# Substitutions in a minibinder against a halobacterial 5'-nucleotidase domain protein

The target is a 5'-nucleotidase C-terminal domain-containing protein from Halobacteria.

Target sequence: MVATVAEPIERTEVACFHGESRVGNFVADAYRWATDADVGLQNSGGIRSGPSLAGDVTVGDLISLIPFDEPLSIAKVTGRELRELFRQGEGSRLGFGEPDWWHAHLSGARIEYERATDTLTEATVGGEAIDPERTYRLALADYLLHSDDEFPAVGMDHRVETIRTQYEILADYARCEGIDPAVEGRVRHL

Starting binder sequence: MYLFHMPDGEFRLYDAETGELRPLKPHSRISDVRPVPPEDRAEFDAVAARHGLPPPSYVMRVRVND

Here is the predicted structure of the unmutated complex.
């Protein structure tokens, strides 16, 4: 047992693909916590469905959430690239899933996205407007740096560090900080 | 199907109907992932042993939609 969860945290398709969610926030928070990155990013498809996280959560439960032997990496991106990454959370351009799905779970950032114009009407990191010229540290699954489909604004040339596997980071975060994520307006769709 | 988490961190898929145990492919479509309780582990430890592998650290029941 690594933590106790009083209110069940769902891992359904809705919780993963239909905007900001408690499970997505938990994962992205763990990534940012472990790396001290400016932003944590988890793609929705990396979180696998299964029973809600509830009660006495174990390492096995967290492995079941992201059951891949994949490391977490830190990328350095410009603010301009980061804004593009946030837009790329929109699912209508992907060759899989549903067009109305959202694919970016975030920590350390707050965005408002308008689908009709494909624009970010708000994008902040640490409560401040994104400086398009500044370099930001982004914690994300190393898998995404190899992807041509998901988040193509970031690639292998942005990687600066690879650390431990994603589920090990979830377990460490849960042991240290507990599991108590909330939806708080990190991603708002217009 | 059953997903084995091996002590070295690798994942392998076990098909109980065919007896096949193979490495998890990077793009496998797995869903409905739930841990097998520790009391139910003995048969899966035996599967790993038959393939010359150490006992898995965890075993999970999964659906695979490849």
């Amino acid at each position: 047992m690594v933590a106790t969860v009083a209110e069940p945290i769902e891992r359904t398709e809705v919780a993963c693909f239909h905007g900001e969610s408690r499970v997505g926030n938990f994962v992205a928070d763990a990534y940012r916590w472990a790396t001290d990155a400016d932003v944590g990013l988890q793609n929705s498809g990396g979180i696998r469905s299964g029973p809600s996280l509830a009660g006495d959560v174990t390492v096995g439960d967290l492995i079941s959430l992201i059951p891949f032997d994949e490391p977490l990496s830190i990328a350095k991106v410009t603010g301009r690239e980061l804004r593009e990454l946030f837009r790329q959370g929109e699912g209508s351009r992907l060759g899989f899933g549903e067009p109305d799905w959202w694919h970016a779970h975030l920590s350390g950032a707050r965005i408002e996205y308008e689908r009709a114009t494909d624009t970010l009407t708000e994008a902040t990191v640490g409560g401040e407007a994104i400086d398009p010229e500044r370099t930001y540290r982004l914690a994300l699954a190393d898998y995404l740096l190899h992807s041509d489909d998901e988040f193509p604004a970031v690639g292998m040339d942005h990687r600066v560090e690879t650390i431990r596997t994603q589920y090990e980071i979830l377990a460490d975060y849960a042991r240290c900080e507990g599991i108590d994520p909330a939806v708080e307006g990190r991603v708002r769709h217009l | 199907m059953y997903l084995f988490h091996m002590p070295d961190g690798e994942f392998r898929l076990y098909d109980a109907e065919t007896g096949e145990l193979r490495p998890l492919k990077p793009h496998s479509r797995i869903s409905d992932v739930r841990p097998v309780p520790p009391e139910d582990r003995a048969e899966f430890d035996a599967v790993a042993a038959r393939h010359g592998l150490p006992p898995p650290s965890y075993v999970m029941r999964v659906r695979v939609n490849d």

All structures and effects on binding described here are computational estimates, not measurements.

## 1. E10R+D32E+R63E

Upon E10R+D32E+R63E, the complex is predicted to form far more readily than with the starting binder. Binder Glu32 keeps the backbone hydrogen bonds that Asp32 makes with target Ser49, and its longer side chain now bonds to that serine too. Binder position 10 only grazes target Asp69 before and after, and binder position 63 makes no lasting contact. The new bond is a plausible contributor, but this mutant cannot separate the three substitutions. All are carried forward as the working design.

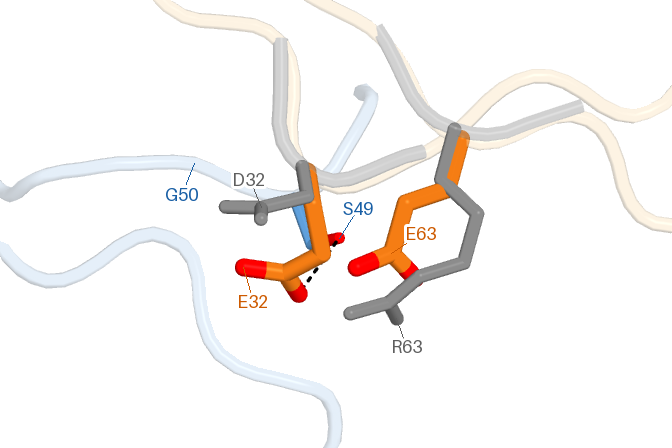
D32E and R63E with target Ser49 and Gly50, showing old side chains in gray, new ones in orange and target residues in blue. Here and below, any dashes link polar atoms that lie close in one sampled model; the description keeps to bonds found in a majority of the models.

## 2. H5F

The predicted outcome for H5F, compared with the working design, is a large loss of binding. Binder Phe5 rests against target Ile63 and Tyr167 as His5 does, but cannot make the histidine's hydrogen bond to Tyr167. The site therefore seems to need a polar group as well as a ring.

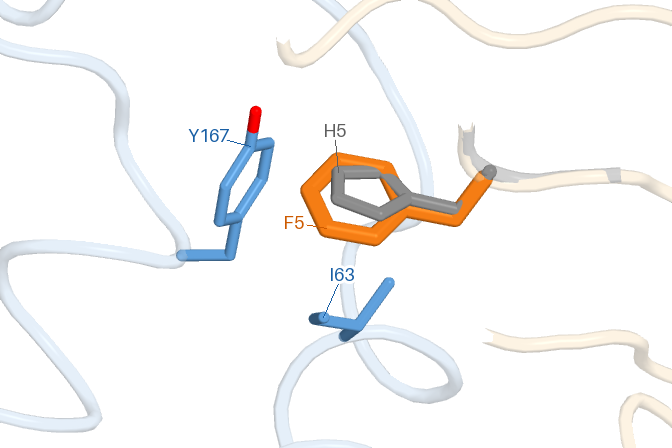
H5F with target Ile63 and Tyr167.

## 3. E32H

The computed effect of E32H on binding is strongly unfavorable. Binder Glu32 holds target Ser49 through both backbone and side chain, whereas the histidine mutant cannot be placed reliably on the target. There are no new contacts from which to read a cause.

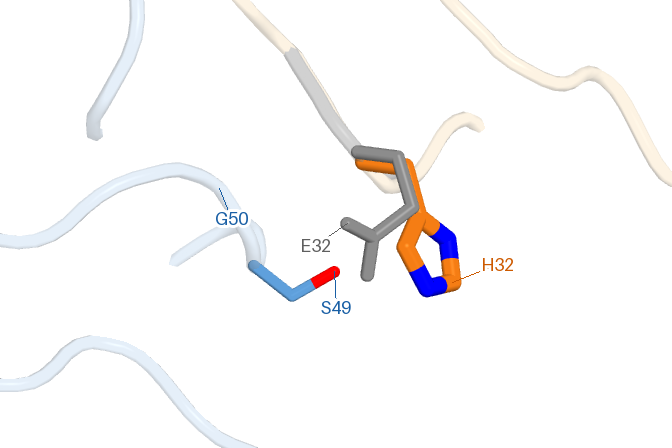
E32H with target Ser49 and Gly50.

## 4. R10K

Following R10K, the target is expected to be bound better than by the working design. Binder Arg10 only brushes target Asp69, while Lys10 forms a salt bridge with it. Both side chains are positive, so the difference probably lies in how well each positions its charge. Lys10 joins the working design.

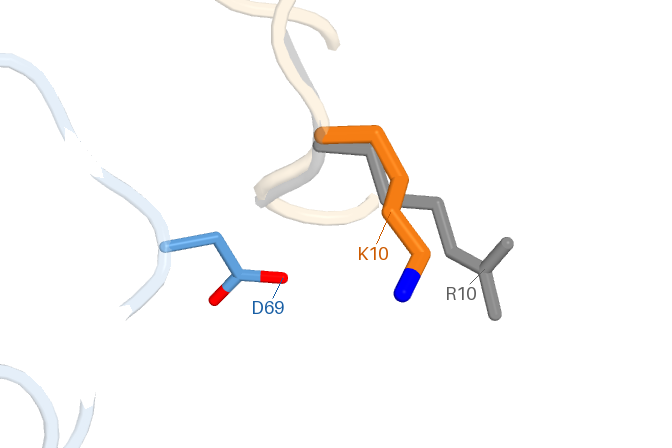
R10K with target Asp69.

## 5. E32D

Upon E32D, the complex is predicted to form less readily. Restoring the binder's original aspartate keeps the charge and the backbone bonds to target Ser49, but loses the side-chain bond. The backbone of binder Val33 also loses a hydrogen bond to target Arg11. This reversal isolates one substitution from the first mutant and suggests that glutamate's extra methylene gives useful reach.

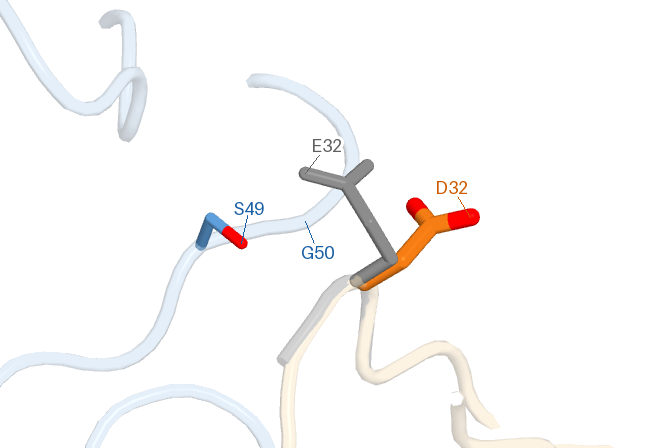
E32D with target Ser49 and Gly50.

## 6. E32Q

Against the working design, the modelled binding outcome for E32Q is a loss. Binder Gln32 makes the same hydrogen bonds to target Ser49 as Glu32, so the contacts do not explain the result. The negative charge may help near target Arg11 and Arg48, although no salt bridge to either appears.

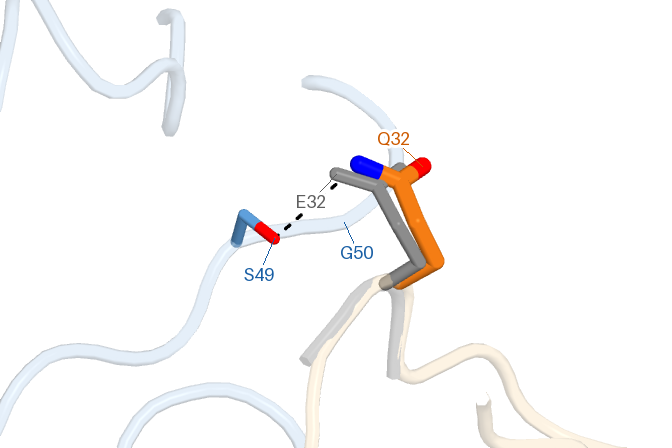
E32Q with target Ser49 and Gly50.

## 7. Y58T

Y58T has an unfavorable predicted effect on binding. Tyr58, on the binder's fourth strand, covers Val59, Gly60 and Ile63 in a target helix, whereas Thr58 scarcely reaches the latter two. Glycine leaves a shallow hollow on a helix, which a broad ring probably fills better than a short side chain. New packing between binder Ile30 and target Arg48 does not make up the difference.

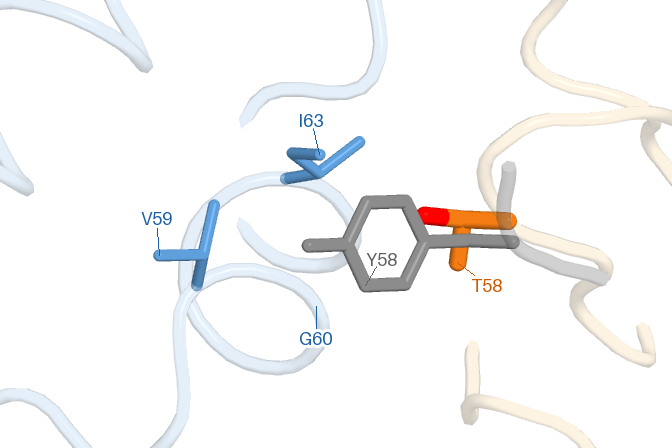
Y58T with target Val59, Gly60 and Ile63.

## 8. I30M

Following I30M, the target is expected to be bound about as well as by the working design. This binder loop position keeps its backbone hydrogen bond to target Arg48 and its contact with target Pro67, and methionine also reaches target Phe68. The cost of ordering a more flexible side chain may offset that addition. The working design keeps Ile30.

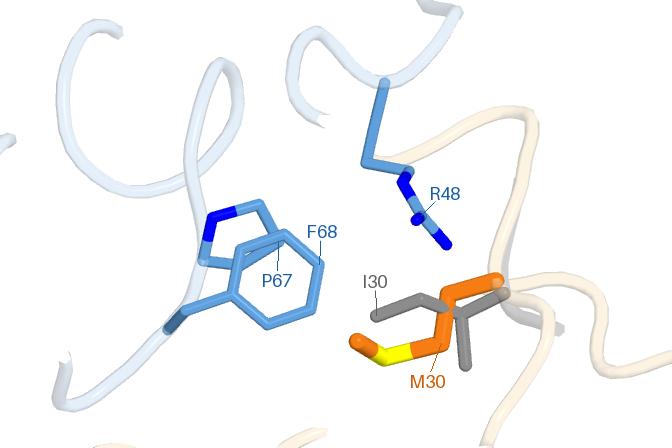
I30M with target Arg48, Pro67 and Phe68.

## 9. R34Y

Upon R34Y, the complex is predicted to form far less readily. Binder Arg34 lies against Pro51 in a target loop, and Tyr34 touches the adjacent Gly50 as well. Meanwhile, binder Val33 loses its backbone bond to target Arg11. Wider contact brings no benefit here, perhaps because arginine's charge or flexibility suits the site better than a ring.

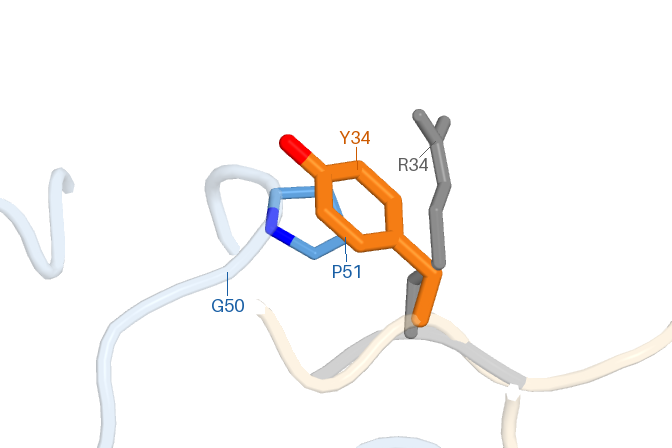
R34Y with target Gly50 and Pro51.

## 10. L3Y

The computed binding outcome for L3Y is a large loss relative to the working design. Leu3, on the binder's first strand, sits against target Pro67, and the mutant yields no trustworthy bound structure. Tyrosine may be too bulky or too polar for this nonpolar contact.

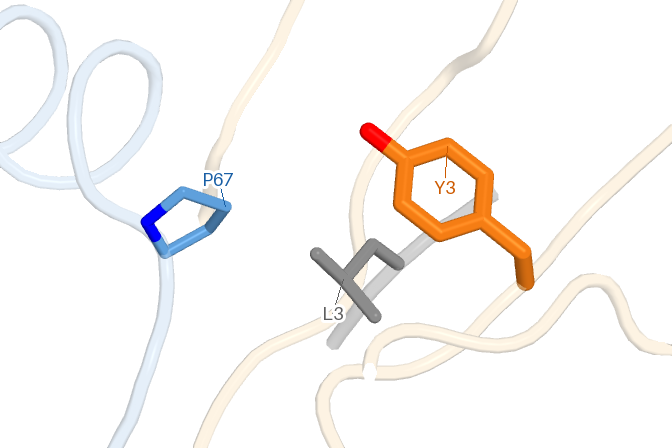
L3Y with target Pro67.

## 11. I30W+P35S+Y58F

The predicted effect of I30W+P35S+Y58F on binding is strongly unfavorable. In the working design, Ile30 meets target Arg48 and Pro67, Pro35 meets target Asp61 and Ser64, and Tyr58 covers the target helix around Gly60. The mutant's placement is uncertain, and with three contact sites altered together, no single substitution can be blamed.

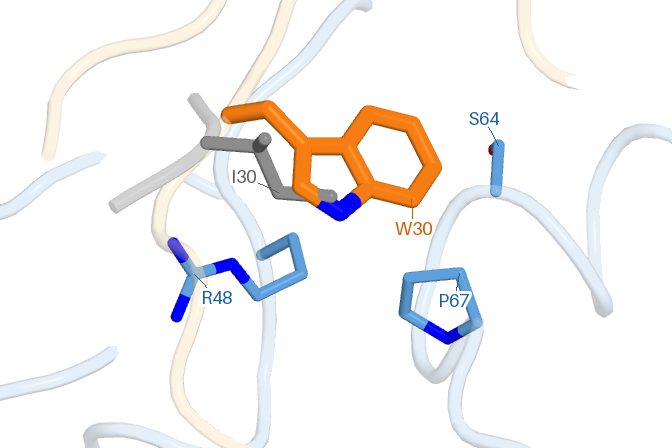
I30W with target Arg48, Ser64 and Pro67.

## 12. R34W

Following R34W, the target is expected to be bound far worse than by the working design. Like tyrosine, binder Trp34 extends the contact from target Pro51 to Gly50. Binder Val33 also gains packing against target Arg48, as does binder Pro35 against target Pro51. These additions do not explain the loss, but a second aromatic with the same result supports a role for arginine's charge or flexibility.

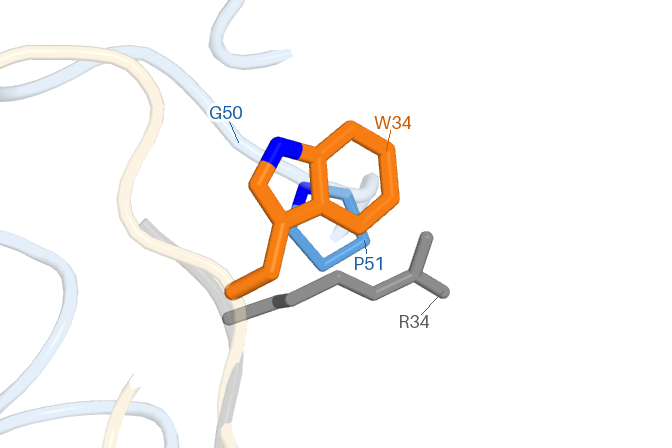
R34W with target Gly50 and Pro51.

## 13. V33N

Upon V33N, the complex is predicted to form much less readily. Binder Val33 nestles against target Ser64 while its backbone bonds to target Arg11 and Ser49. No dependable arrangement emerges with asparagine. Valine's branched side chain favors an extended backbone, so it may both supply nonpolar packing and hold the loop in shape for those bonds.

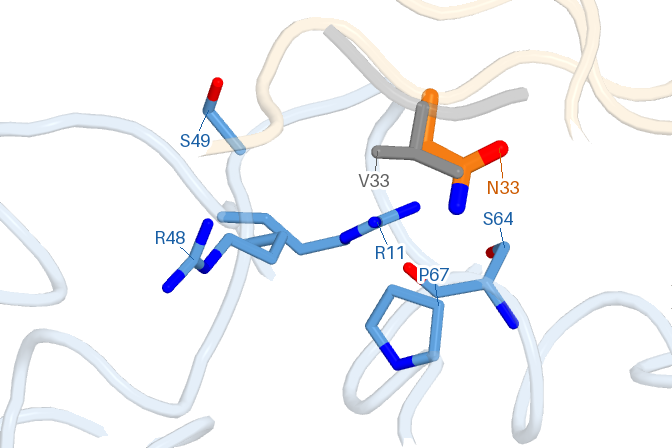
V33N laid onto the working design's pose, with target Arg11, Arg48, Ser49, Ser64 and Pro67.

## 14. F11L+E32S+R34V

For F11L+E32S+R34V, the modelled outcome is a large loss of binding against the working design. Phe11, on the binder's second strand, spans target Ile63, Pro67, Phe68, Asp69 and Tyr167. The mutant shrinks this side chain along with those facing target Ser49 and Pro51, and its position on the target is unresolved. Any of the three substitutions could contribute.

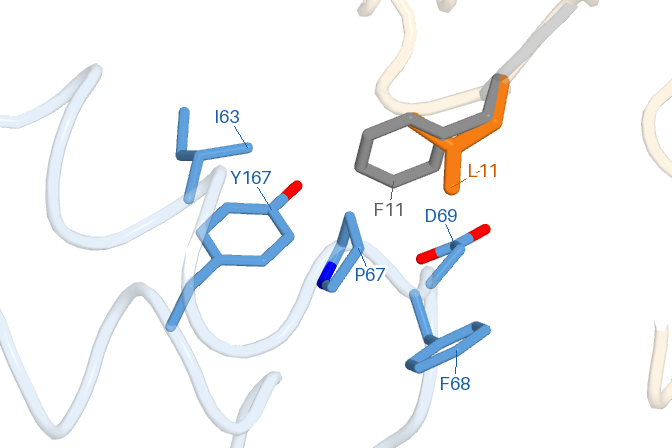
F11L laid onto the working design's pose, with target Ile63, Pro67, Phe68, Asp69 and Tyr167.

## 15. F11V+L24V+E32G

F11V+L24V+E32G has a strongly unfavorable computed effect on binding. It removes the binder's broadly packed Phe11 ring and the Glu32 side chain that bonds to target Ser49. It also shortens binder Leu24, which only skims target Pro67 and Phe68. The first two look costlier, but there is no reliable complex to inspect and the effects cannot be separated.

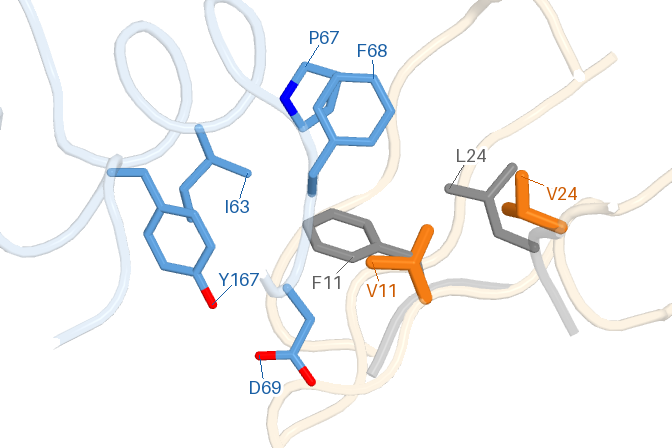
F11V and L24V laid onto the working design's pose, with target Ile63, Pro67, Phe68, Asp69 and Tyr167.

## 16. E32K

Following E32K, predicted binding is far worse than for the working design. Lysine reverses the charge of the binder residue paired with target Ser49, and no convincing bound arrangement is found. Together with the histidine, aspartate and glutamine mutants, this suggests that both negative charge and length matter here.

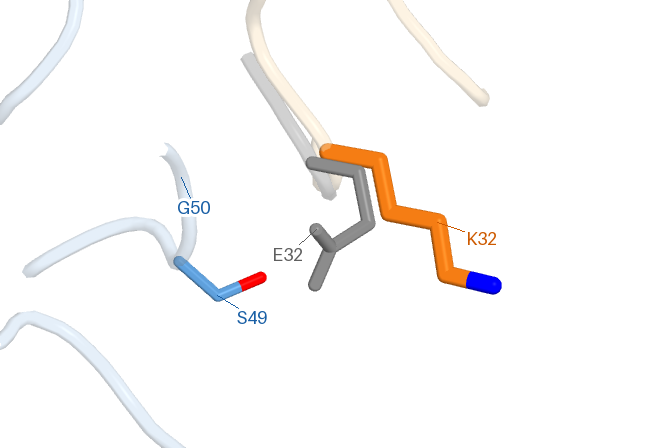
E32K with target Ser49 and Gly50.

## 17. H27F

Upon H27F, the complex is expected to form far less readily. His27, in a binder loop, both leans on target Tyr143 and hydrogen bonds to it, while Phe27 keeps only the packing. As at binder position 5, the lost bond between histidine and tyrosine is a likely cause.

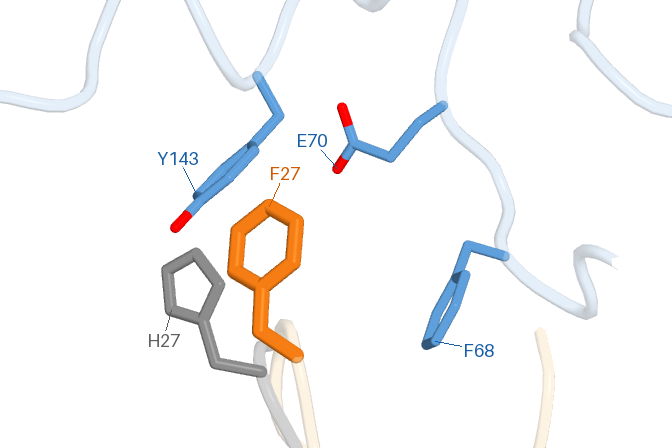
H27F with target Phe68, Glu70 and Tyr143.

## 18. M60F

The predicted binding outcome for M60F, compared with the working design, is a gain. Met60, on the binder's fourth strand, contacts target Ile63 and Ser64, and binder Phe60 extends that coverage to target Gly60. A flat, rigid ring plausibly fits this helix face better. Elsewhere, binder Leu24 settles against target Phe68, while binder Val33 loses its bond to target Arg11 and binder Pro35 its packing with target Ser64. Phe60 joins the working design.

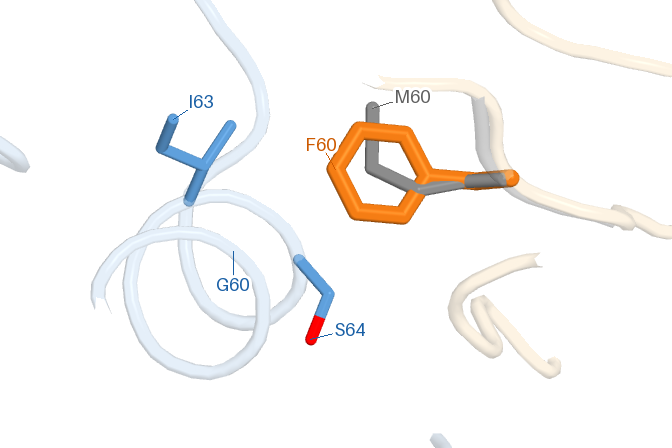
M60F with target Gly60, Ile63 and Ser64.

## The final design and what the target wants

The best design carries E10K+D32E+M60F+R63E relative to the start. It is predicted to bind far better than the starting binder, and its interface is modelled with confidence.

Final binder sequence: MYLFHMPDGKFRLYDAETGELRPLKPHSRISEVRPVPPEDRAEFDAVAARHGLPPPSYVFRVEVND

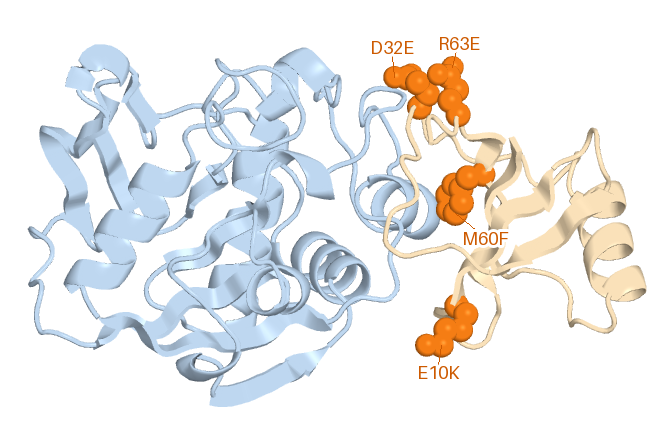
The whole final complex, with the target in pale blue, the binder in pale orange and side chains that differ from the start as orange spheres.

The predictions favor aromatic coverage of the target helix from Val59 to Ser64, supplied by binder Tyr58 and Phe60. Around target Pro67 and Phe68, they favor the nonpolar group of binder Leu3, Phe11, Leu24 and Ile30, with methionine tolerated at position 30. Binder Phe11 has the broadest contacts, although it is never substituted alone.

Along the target loop from Arg48 to Pro51, the binder relies on backbone hydrogen bonds, yet its side chains still matter. The favored ones are a long, acidic Glu32, a compact, nonpolar Val33 and a flexible, positive Arg34. Other polar partners are binder Lys10, for a salt bridge with target Asp69, and binder His5, for a hydrogen bond with target Tyr167. Histidine is also preferred over phenylalanine at binder position 27, though its contact with target Tyr143 is not among those of the final model.

In the binder, the predictions argue against replacing these histidines with phenylalanine, shortening Glu32 or changing its charge, and using tyrosine at 3, asparagine at 33, a large aromatic at 34 or a small residue such as threonine at 58. Extra contact alone is a poor guide: it accompanies a predicted gain at position 60, little change at 30 and large losses at 34.